The target is a nucleotidyltransferase domain-containing protein from Candidatus Acidulodesulfobacterales: MKSLKTLNLKDNEVQAITELKKRILQLYPDAAIVLFGSKARGDFNKDSDIDLLILLDAAVNSKVESNIISNALSNVYLKYPDNVFNILIKNENEWNHYKGNPFLKENINKEGIYI

The starting binder is a nanobody (VHH): QVQLQESGGGLVQAGGSLRLSCAASGNGYRIIEMGWYRQAPGKERELVASISLDDSIDYADSVKGRFTISRDNAKNTVYLQMNSLKPEDTAVYYCAALIYAPPSDDPDIRFAKLYWGQGTQVTVSS

The two are predicted to dock like this:
Amino acid sequence: MKSLKTLNLKDNEVQAITELKKRILQLYPDAAIVLFGSKARGDFNKDSDIDLLILLDAAVNSKVESNIISNALSNVYLKYPDNVFNILIKNENEWNHYKGNPFLKENINKEGIYI
Amino acid sequence: QVQLQESGGGLVQAGGSLRLSCAASGNGYRIIEMGWYRQAPGKERELVASISLDDSIDYADSVKGRFTISRDNAKNTVYLQMNSLKPEDTAVYYCAALIYAPPSDDPDIRFAKLYWGQGTQVTVSS
């Protein structure tokens, strides 16, 4: 794991992200987790959301999303209830050819940090 | 925004029972987990019981076998049946709902945040 502590985040935030990453990798061992947004740029304040892109080798459907919700995200909130996450879950190939918001794609390419 | 309405707290003698209810209302959200936390004076807030979207349930070890969480999906309401109450169960009980919904600006991103009710006092006398 790339050191989250070099990003000057709160201990609670580092713990929450670390736990989420651990649980996602238990479900999808080839997953990649990319921090983006203000916490990746370093221009966050204490109330800023945690913006994560989760890249999977598998196709992302409702079963995959439900698995991550039930077996990773919910468990993180049980331990670290005060965090706010913005989460984008994509298949890696579909992300490479992403046709949604082009500003989002460009910003994550520029500022995203693999963690 | 989600609003959580709790009811059912009060004063009860040790060995007694109470049933807490929590109704969630509001638009534009998906509740993926509801549950109950409690906070006794001078202590940190702790999980009591939770129920997820797939009906997975967690209980704190201290309440297993005595408390039962359930929900009514049609009403977005969660219940906590508390039996065999002990003085150690005295606390403010908070309903919580984990919201997972798209933000208004980008439908691909999911916003996740735990929302809290106002709390209801449960007092168990010996």

Residues are numbered sequentially along each chain, not by an antibody scheme. Structures and outcomes alike are computed, not measured by experiment.

The site combines a helical face of the target, from E65 to L78, with a strand from V84 to K90 and nearby loops. The binder's CDR3 runs along the strand, making backbone hydrogen bonds from R110 to target I87 and from A112 to target F85. Binder I32, E33, L47, L98 and Y100 meet the helical face.

## Mutant 1: CDR3 beside the strand

The interface after I109T, F111Y and A112G is predicted to be far less stable. Originally, binder I109 sits against target N86, L88 and L104, F111 against target V84, and A112 against target Y77. The mutant cannot be placed reliably, so its contacts are unknown. Threonine offers less nonpolar surface and glycine may loosen the paired backbone, but the effects cannot be separated.

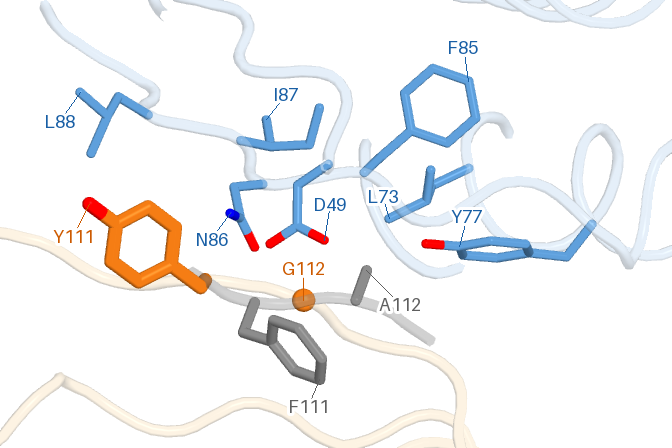
A112G and F111Y near target Y77, F85 and N86, with old side chains in gray, new ones in orange and target residues in blue. These views use one predicted model apiece and draw its polar contacts as dashes; the text follows the consensus of the predictions, so the two can differ.

## Mutant 2: position 110

With R110Y, modelled binding drops. Binder R110 forms a salt bridge with target E65 and pairs its backbone with target I87, whereas tyrosine only grazes target I87 and L88. The binder shifts, gaining some contacts but losing the salt bridge from its D108 to target K90. The ring may fit poorly with the original strand pairing.

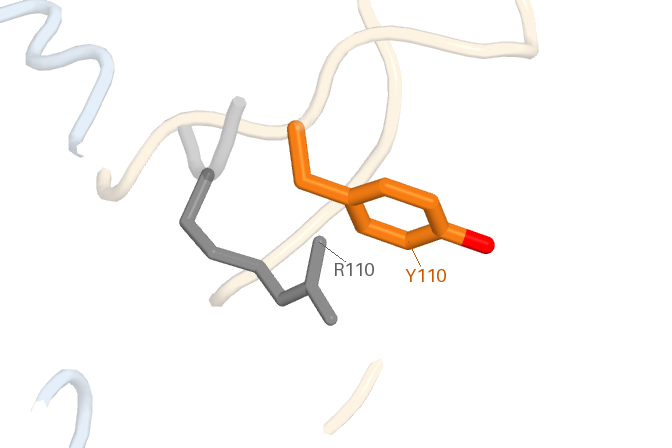
R110Y, with the old binder superimposed on the new pose and no target residue near enough to draw.

## Mutant 3: position 108

The predicted consequence of D108L is weakened binding. Binder D108 makes a salt bridge with target K90 and a hydrogen bond to target Y98. Leucine still touches that tyrosine and gains a backbone hydrogen bond with the lysine, but it cannot pair with a charge, and the pose moves. The lost carboxylate is a likely cause.

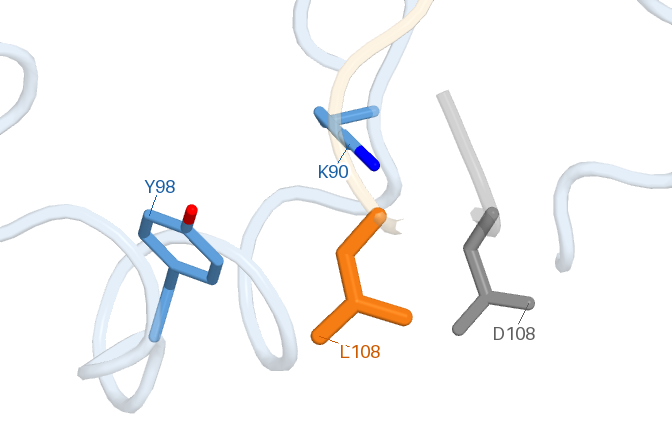
D108L with target K90 and Y98, the old binder superimposed on the new pose.

## Mutant 4: position 98

Against the target, the L98R mutant is predicted to perform far worse than the best design so far, still the starting nanobody. Binder L98 rests against target Y77, and with arginine no dependable pose emerges. A long, charged side chain is probably hard to accommodate on this largely nonpolar part of the helix.

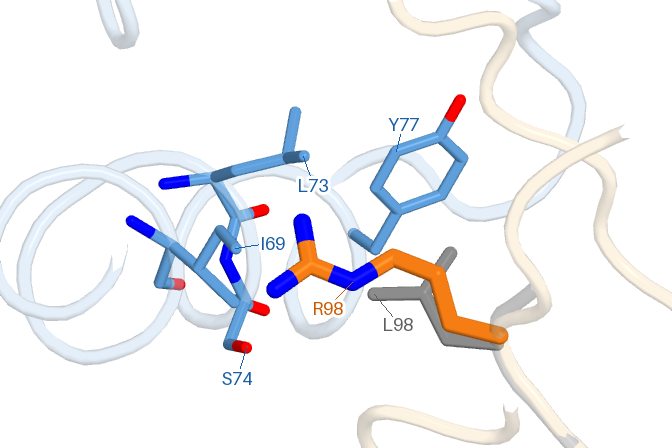
L98R superimposed on the earlier pose, with target I69, L73, S74 and Y77.

## Mutant 5: position 110

Following R110N, the modelled complex is less stable. Asparagine is neutral and much shorter than arginine, so it cannot reproduce the salt bridge to target E65. The mutant's placement is uncertain, however, and we cannot tell whether its backbone still pairs with target I87.

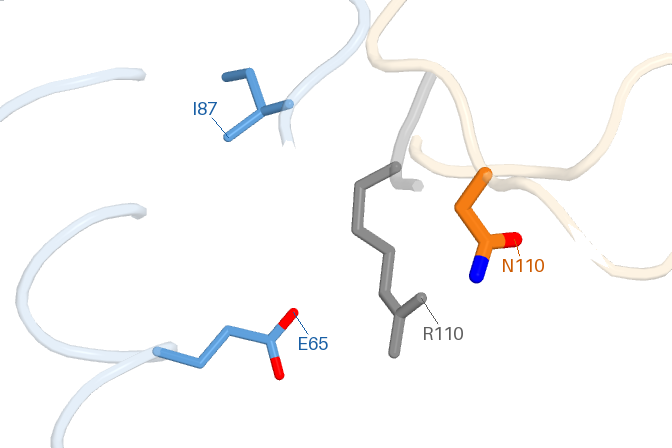
R110N superimposed on the earlier pose, with target E65 and I87.

## Mutant 6: CDR1 and CDR3

With R30P, Y100F and L114I, the binder is expected to hold the target more loosely. Beforehand, binder R30 only brushes target I69, Y100 hydrogen-bonds to target E65 while covering I69 and L73, and L114 meets target Y77 and P81. Phenylalanine lacks the hydroxyl for that bond, but without a trustworthy pose no single mutation can be blamed.

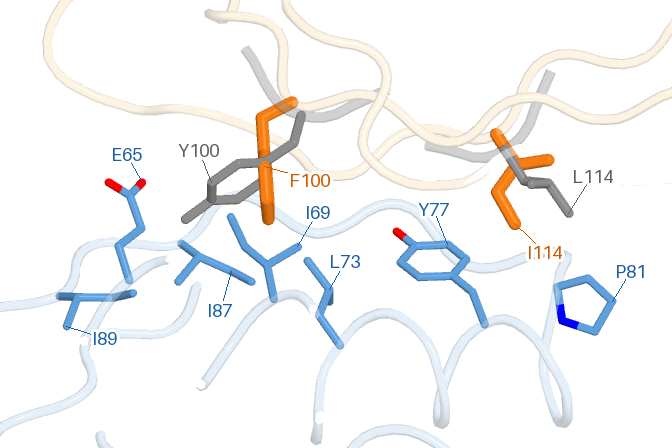
Y100F and L114I superimposed on the earlier pose, with target E65, I69, L73, Y77 and P81.

## Mutant 7: position 108

The interface after D108P is predicted to be much less stable, and the mutant has no well-defined placement. Like leucine, proline removes the carboxylate that engages target K90 and Y98. It also restricts the backbone just before the paired stretch of CDR3, which may explain the larger penalty.

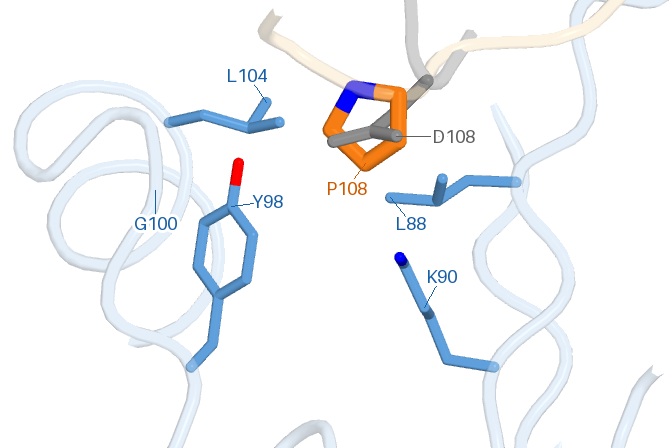
D108P with target L88, K90, Y98 and L104.

## Mutant 8: three CDR3 positions

With Y100N, I109W and R110G, modelled binding falls sharply. Binder Y100 loses the ring that covers target I69 and L73, I109 becomes much bulkier beside target L88 and L104, and R110 loses the side chain that reaches target E65. Any of these could matter, and the pose is too uncertain to say which.

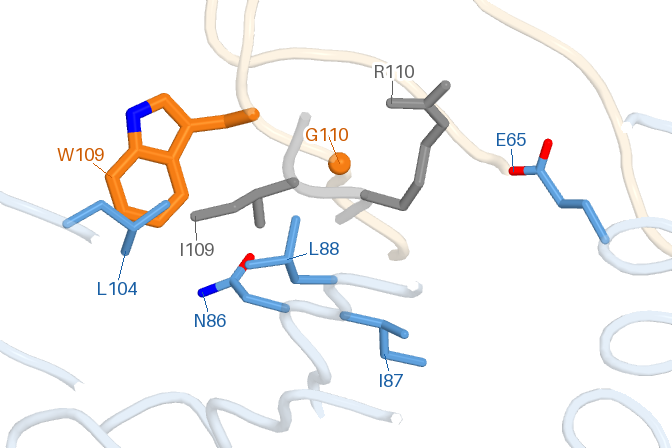
I109W and R110G superimposed on the earlier pose, with target E65, N86, I87, L88 and L104.

## Mutant 9: position 111

The predicted consequence of F111R is strengthened binding. Binder F111 touches only target V84. Arginine keeps that contact, adds one with target N86 and forms a salt bridge with target D49. It plausibly suits this spot because its aliphatic stem can lie along the strand while its charged tip reaches the acidic loop residue.

The gain comes even though binder R110 loses its bridge to target E65. F111R is carried forward.

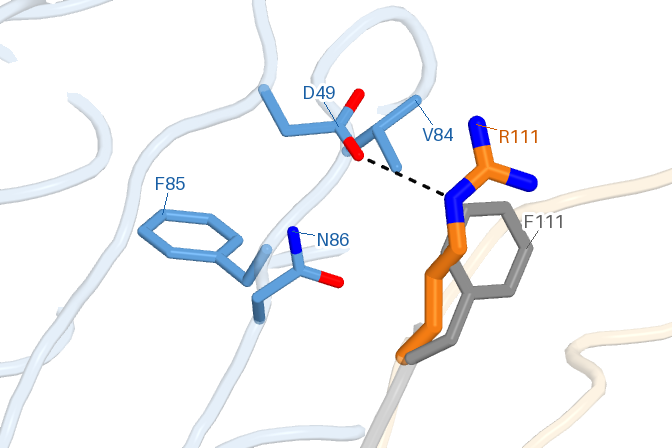
F111R with target D49, V84, F85 and N86.

## Mutant 10: CDR2 and CDR3

The D58S, Y100F and D108E mutant is predicted to perform worse than the best design so far. Binder residue 58 loses its contact with target L78. F100 retains target I69 but gives up L73 and the hydrogen bond to E65. Binder E108 keeps the links to target K90 and Y98, and R110 regains its salt bridge. The contacts point toward positions 58 and 100, without distinguishing between them.

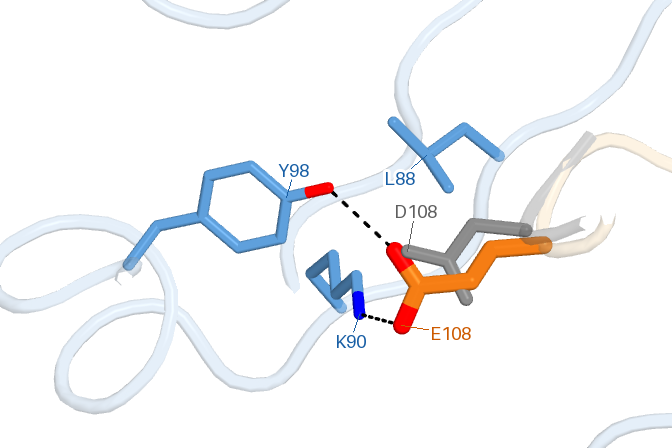
D108E with target L88, K90 and Y98.

## Mutant 11: position 103

Following P103L, the modelled complex is more stable. Binder P103 has no consistent contact with the target, and leucine only skims target N86, so direct contact explains little. Removing proline may let CDR3 settle differently, and binder R110 does recover its bridge to target E65. P103L is kept alongside F111R.

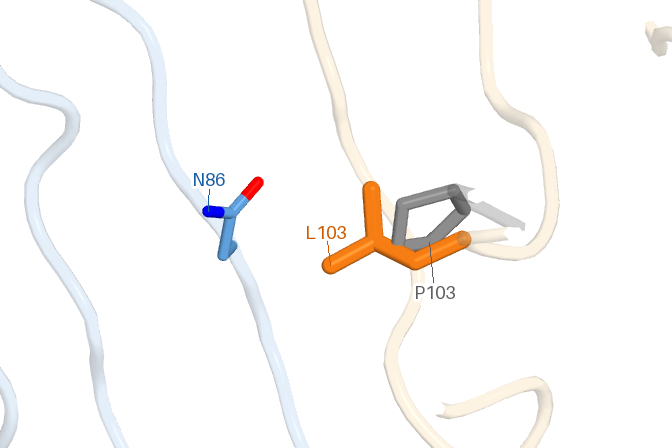
P103L with target N86.

## Mutant 12: three CDR3 positions

With L98M, D106Y and I109G, the binder is expected to hold the target far more loosely. Binder M98 extends from target Y77 to L73 and S74. Y106 trades a hydrogen bond with target N101 for one with D51, and touches target F36 and L104.

Meanwhile, glycine vacates the space that binder I109 fills among target F36, N86, L88 and L104, and binder D108 loses its bond to target Y98. Emptying that largely hydrophobic patch is the likeliest cost, though this mutant does not isolate it.

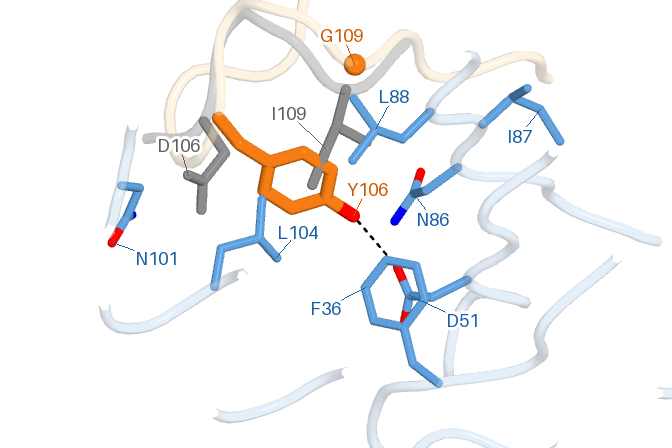
D106Y and I109G with target F36, D51, N86, L88, N101 and L104.

## Mutant 13: CDR1 and CDR2

The interface after E33L, S52R and D54N is predicted to be more stable. Binder residue 33 gives up a hydrogen bond to target S74 but stays against target L78, now with a matching nonpolar side chain. Where binder S52 makes no lasting contact, arginine lies across target S74 and hydrogen-bonds to target N75 and the backbone of S70. Binder N54 turns a glancing touch on target S70 into a closer contact with a backbone hydrogen bond.

Binder L53 also reaches target I69, while the D58 contact and the R110 salt bridge disappear. Fuller coverage of the helix probably accounts for the gain. The three mutations share the credit and are all carried forward.

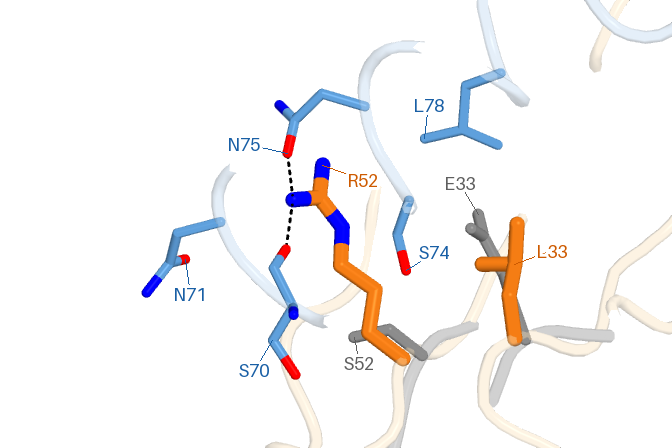
S52R and E33L with target S70, S74, N75 and L78.

## Mutant 14: position 32

With I32V, modelled binding holds steady. Valine is one carbon smaller but still meets target I69, although binder L53 loses its own contact with that residue. The extra carbon appears dispensable. With no gain, the design retains I32.

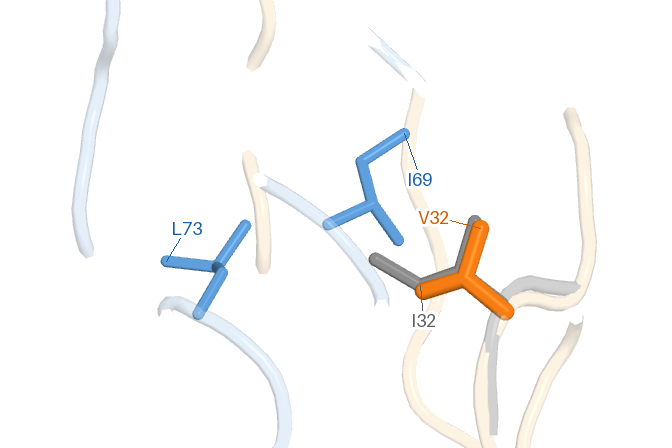
I32V with target I69 and L73.

## Mutant 15: position 108

The predicted consequence of D108E alone is preserved binding. Glutamate keeps the salt bridge to target K90 and the hydrogen bond to target Y98, and also leans against that tyrosine. Set beside leucine and proline, this suggests that the acidic group matters more than its exact reach. It also makes D108E an unlikely cause of the drop in mutant 10. The design retains D108.

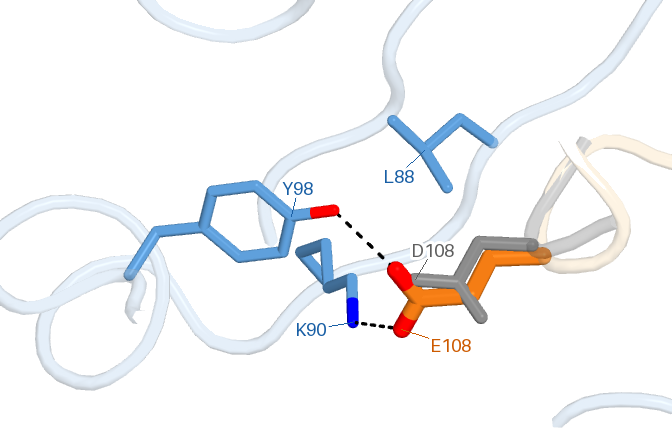
D108E with target L88, K90 and Y98.

## Mutant 16: all three CDRs

The L33Y, L53V and L98I mutant is predicted to perform worse than the best design so far. Binder Y33 still meets target L78 and I98 still meets target Y77, while residue 53 moves from target I69 to S70. Binder R52 loses its contacts with target S70 and S74, and L47 loses target L78. New contacts from binder R30 and I32 apparently do not compensate. The altered shapes may jointly disturb the fit along the helix.

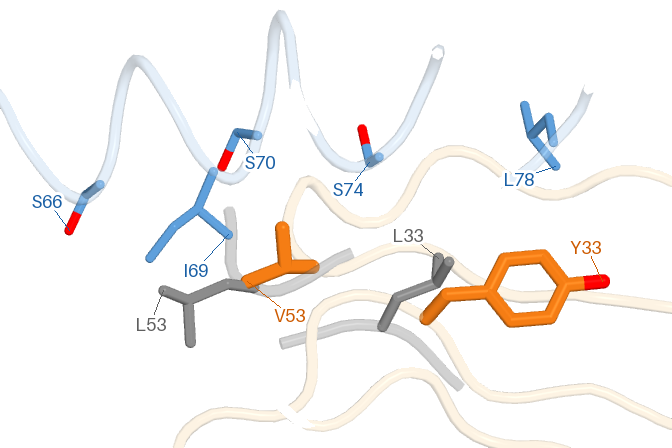
L53V and L33Y with target I69, S70, S74 and L78.

## Mutant 17: position 32

Following I32N, the modelled complex is about equally stable. Even polar asparagine keeps the contact with target I69. Binder Y37 gains a hydrogen bond to the backbone of target Y77, while L53 loses target I69 and N54 loses its bond to target S70. As with valine, the position seems tolerant, and I32 stays.

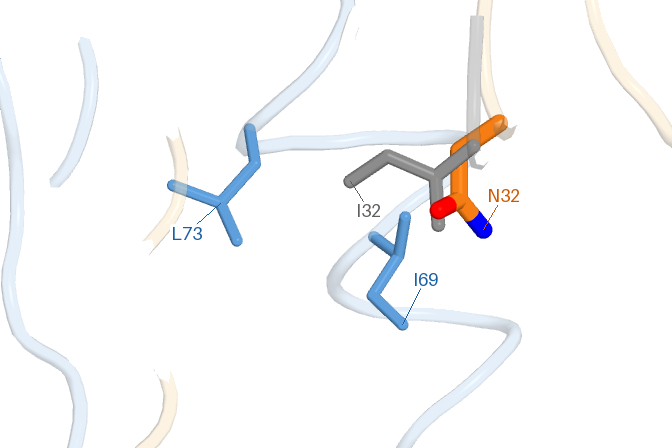
I32N with target I69 and L73.

## Mutant 18: position 103

With L103Q, the binder is expected to hold the target as before. Glutamine, like leucine, makes only marginal contact with target N86. Since polar and nonpolar side chains do equally well, the earlier gain probably comes from removing proline. L103 stays.

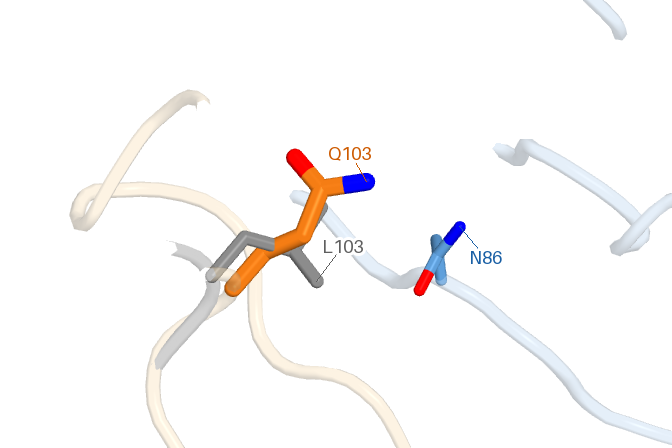
L103Q with target N86.

## What the target wants

The best design overall is mutant 13, which carries E33L, S52R, D54N, P103L and F111R. It is predicted to bind far better than the starting nanobody, with a confidently modelled interface.

Its sequence is: QVQLQESGGGLVQAGGSLRLSCAASGNGYRIILMGWYRQAPGKERELVASIRLNDSIDYADSVKGRFTISRDNAKNTVYLQMNSLKPEDTAVYYCAALIYAPLSDDPDIRRAKLYWGQGTQVTVSS

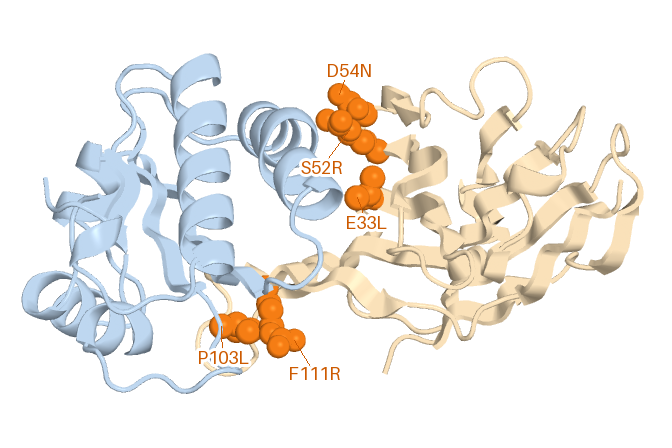
The final complex, with the target in pale blue, the binder in pale orange and side chains that differ from the start as orange spheres.

Along the target's strand, the predictions favor a CDR3 whose backbone pairs with target F85 and I87, supported by well-matched side chains. Binder position 108 needs an acid, aspartate or glutamate, for target K90 and Y98. Arginine at binder 111 reaches target D49. Arginine also beats tyrosine and asparagine at binder 110, although its salt bridge comes and goes and is absent from the best design. Isoleucine at binder 109 fills the patch around target F36, L88 and L104, but its replacements are tested only in combinations.

Along the helix, the predictions favor keeping binder L98 against target Y77 and binder Y100 across target E65, I69 and L73. They also favor binder L33, R52 and N54 as a set, pairing a nonpolar contact at target L78 with hydrogen bonds to target S70 and N75. Binder positions 32 and 103 allow some polar or nonpolar alternatives.

The predictions argue against proline at binder 103 or 108, loss of the acid at 108, and arginine at 98. Glycine within binder residues 109 to 112 is also best avoided, as every combination containing it fares far worse.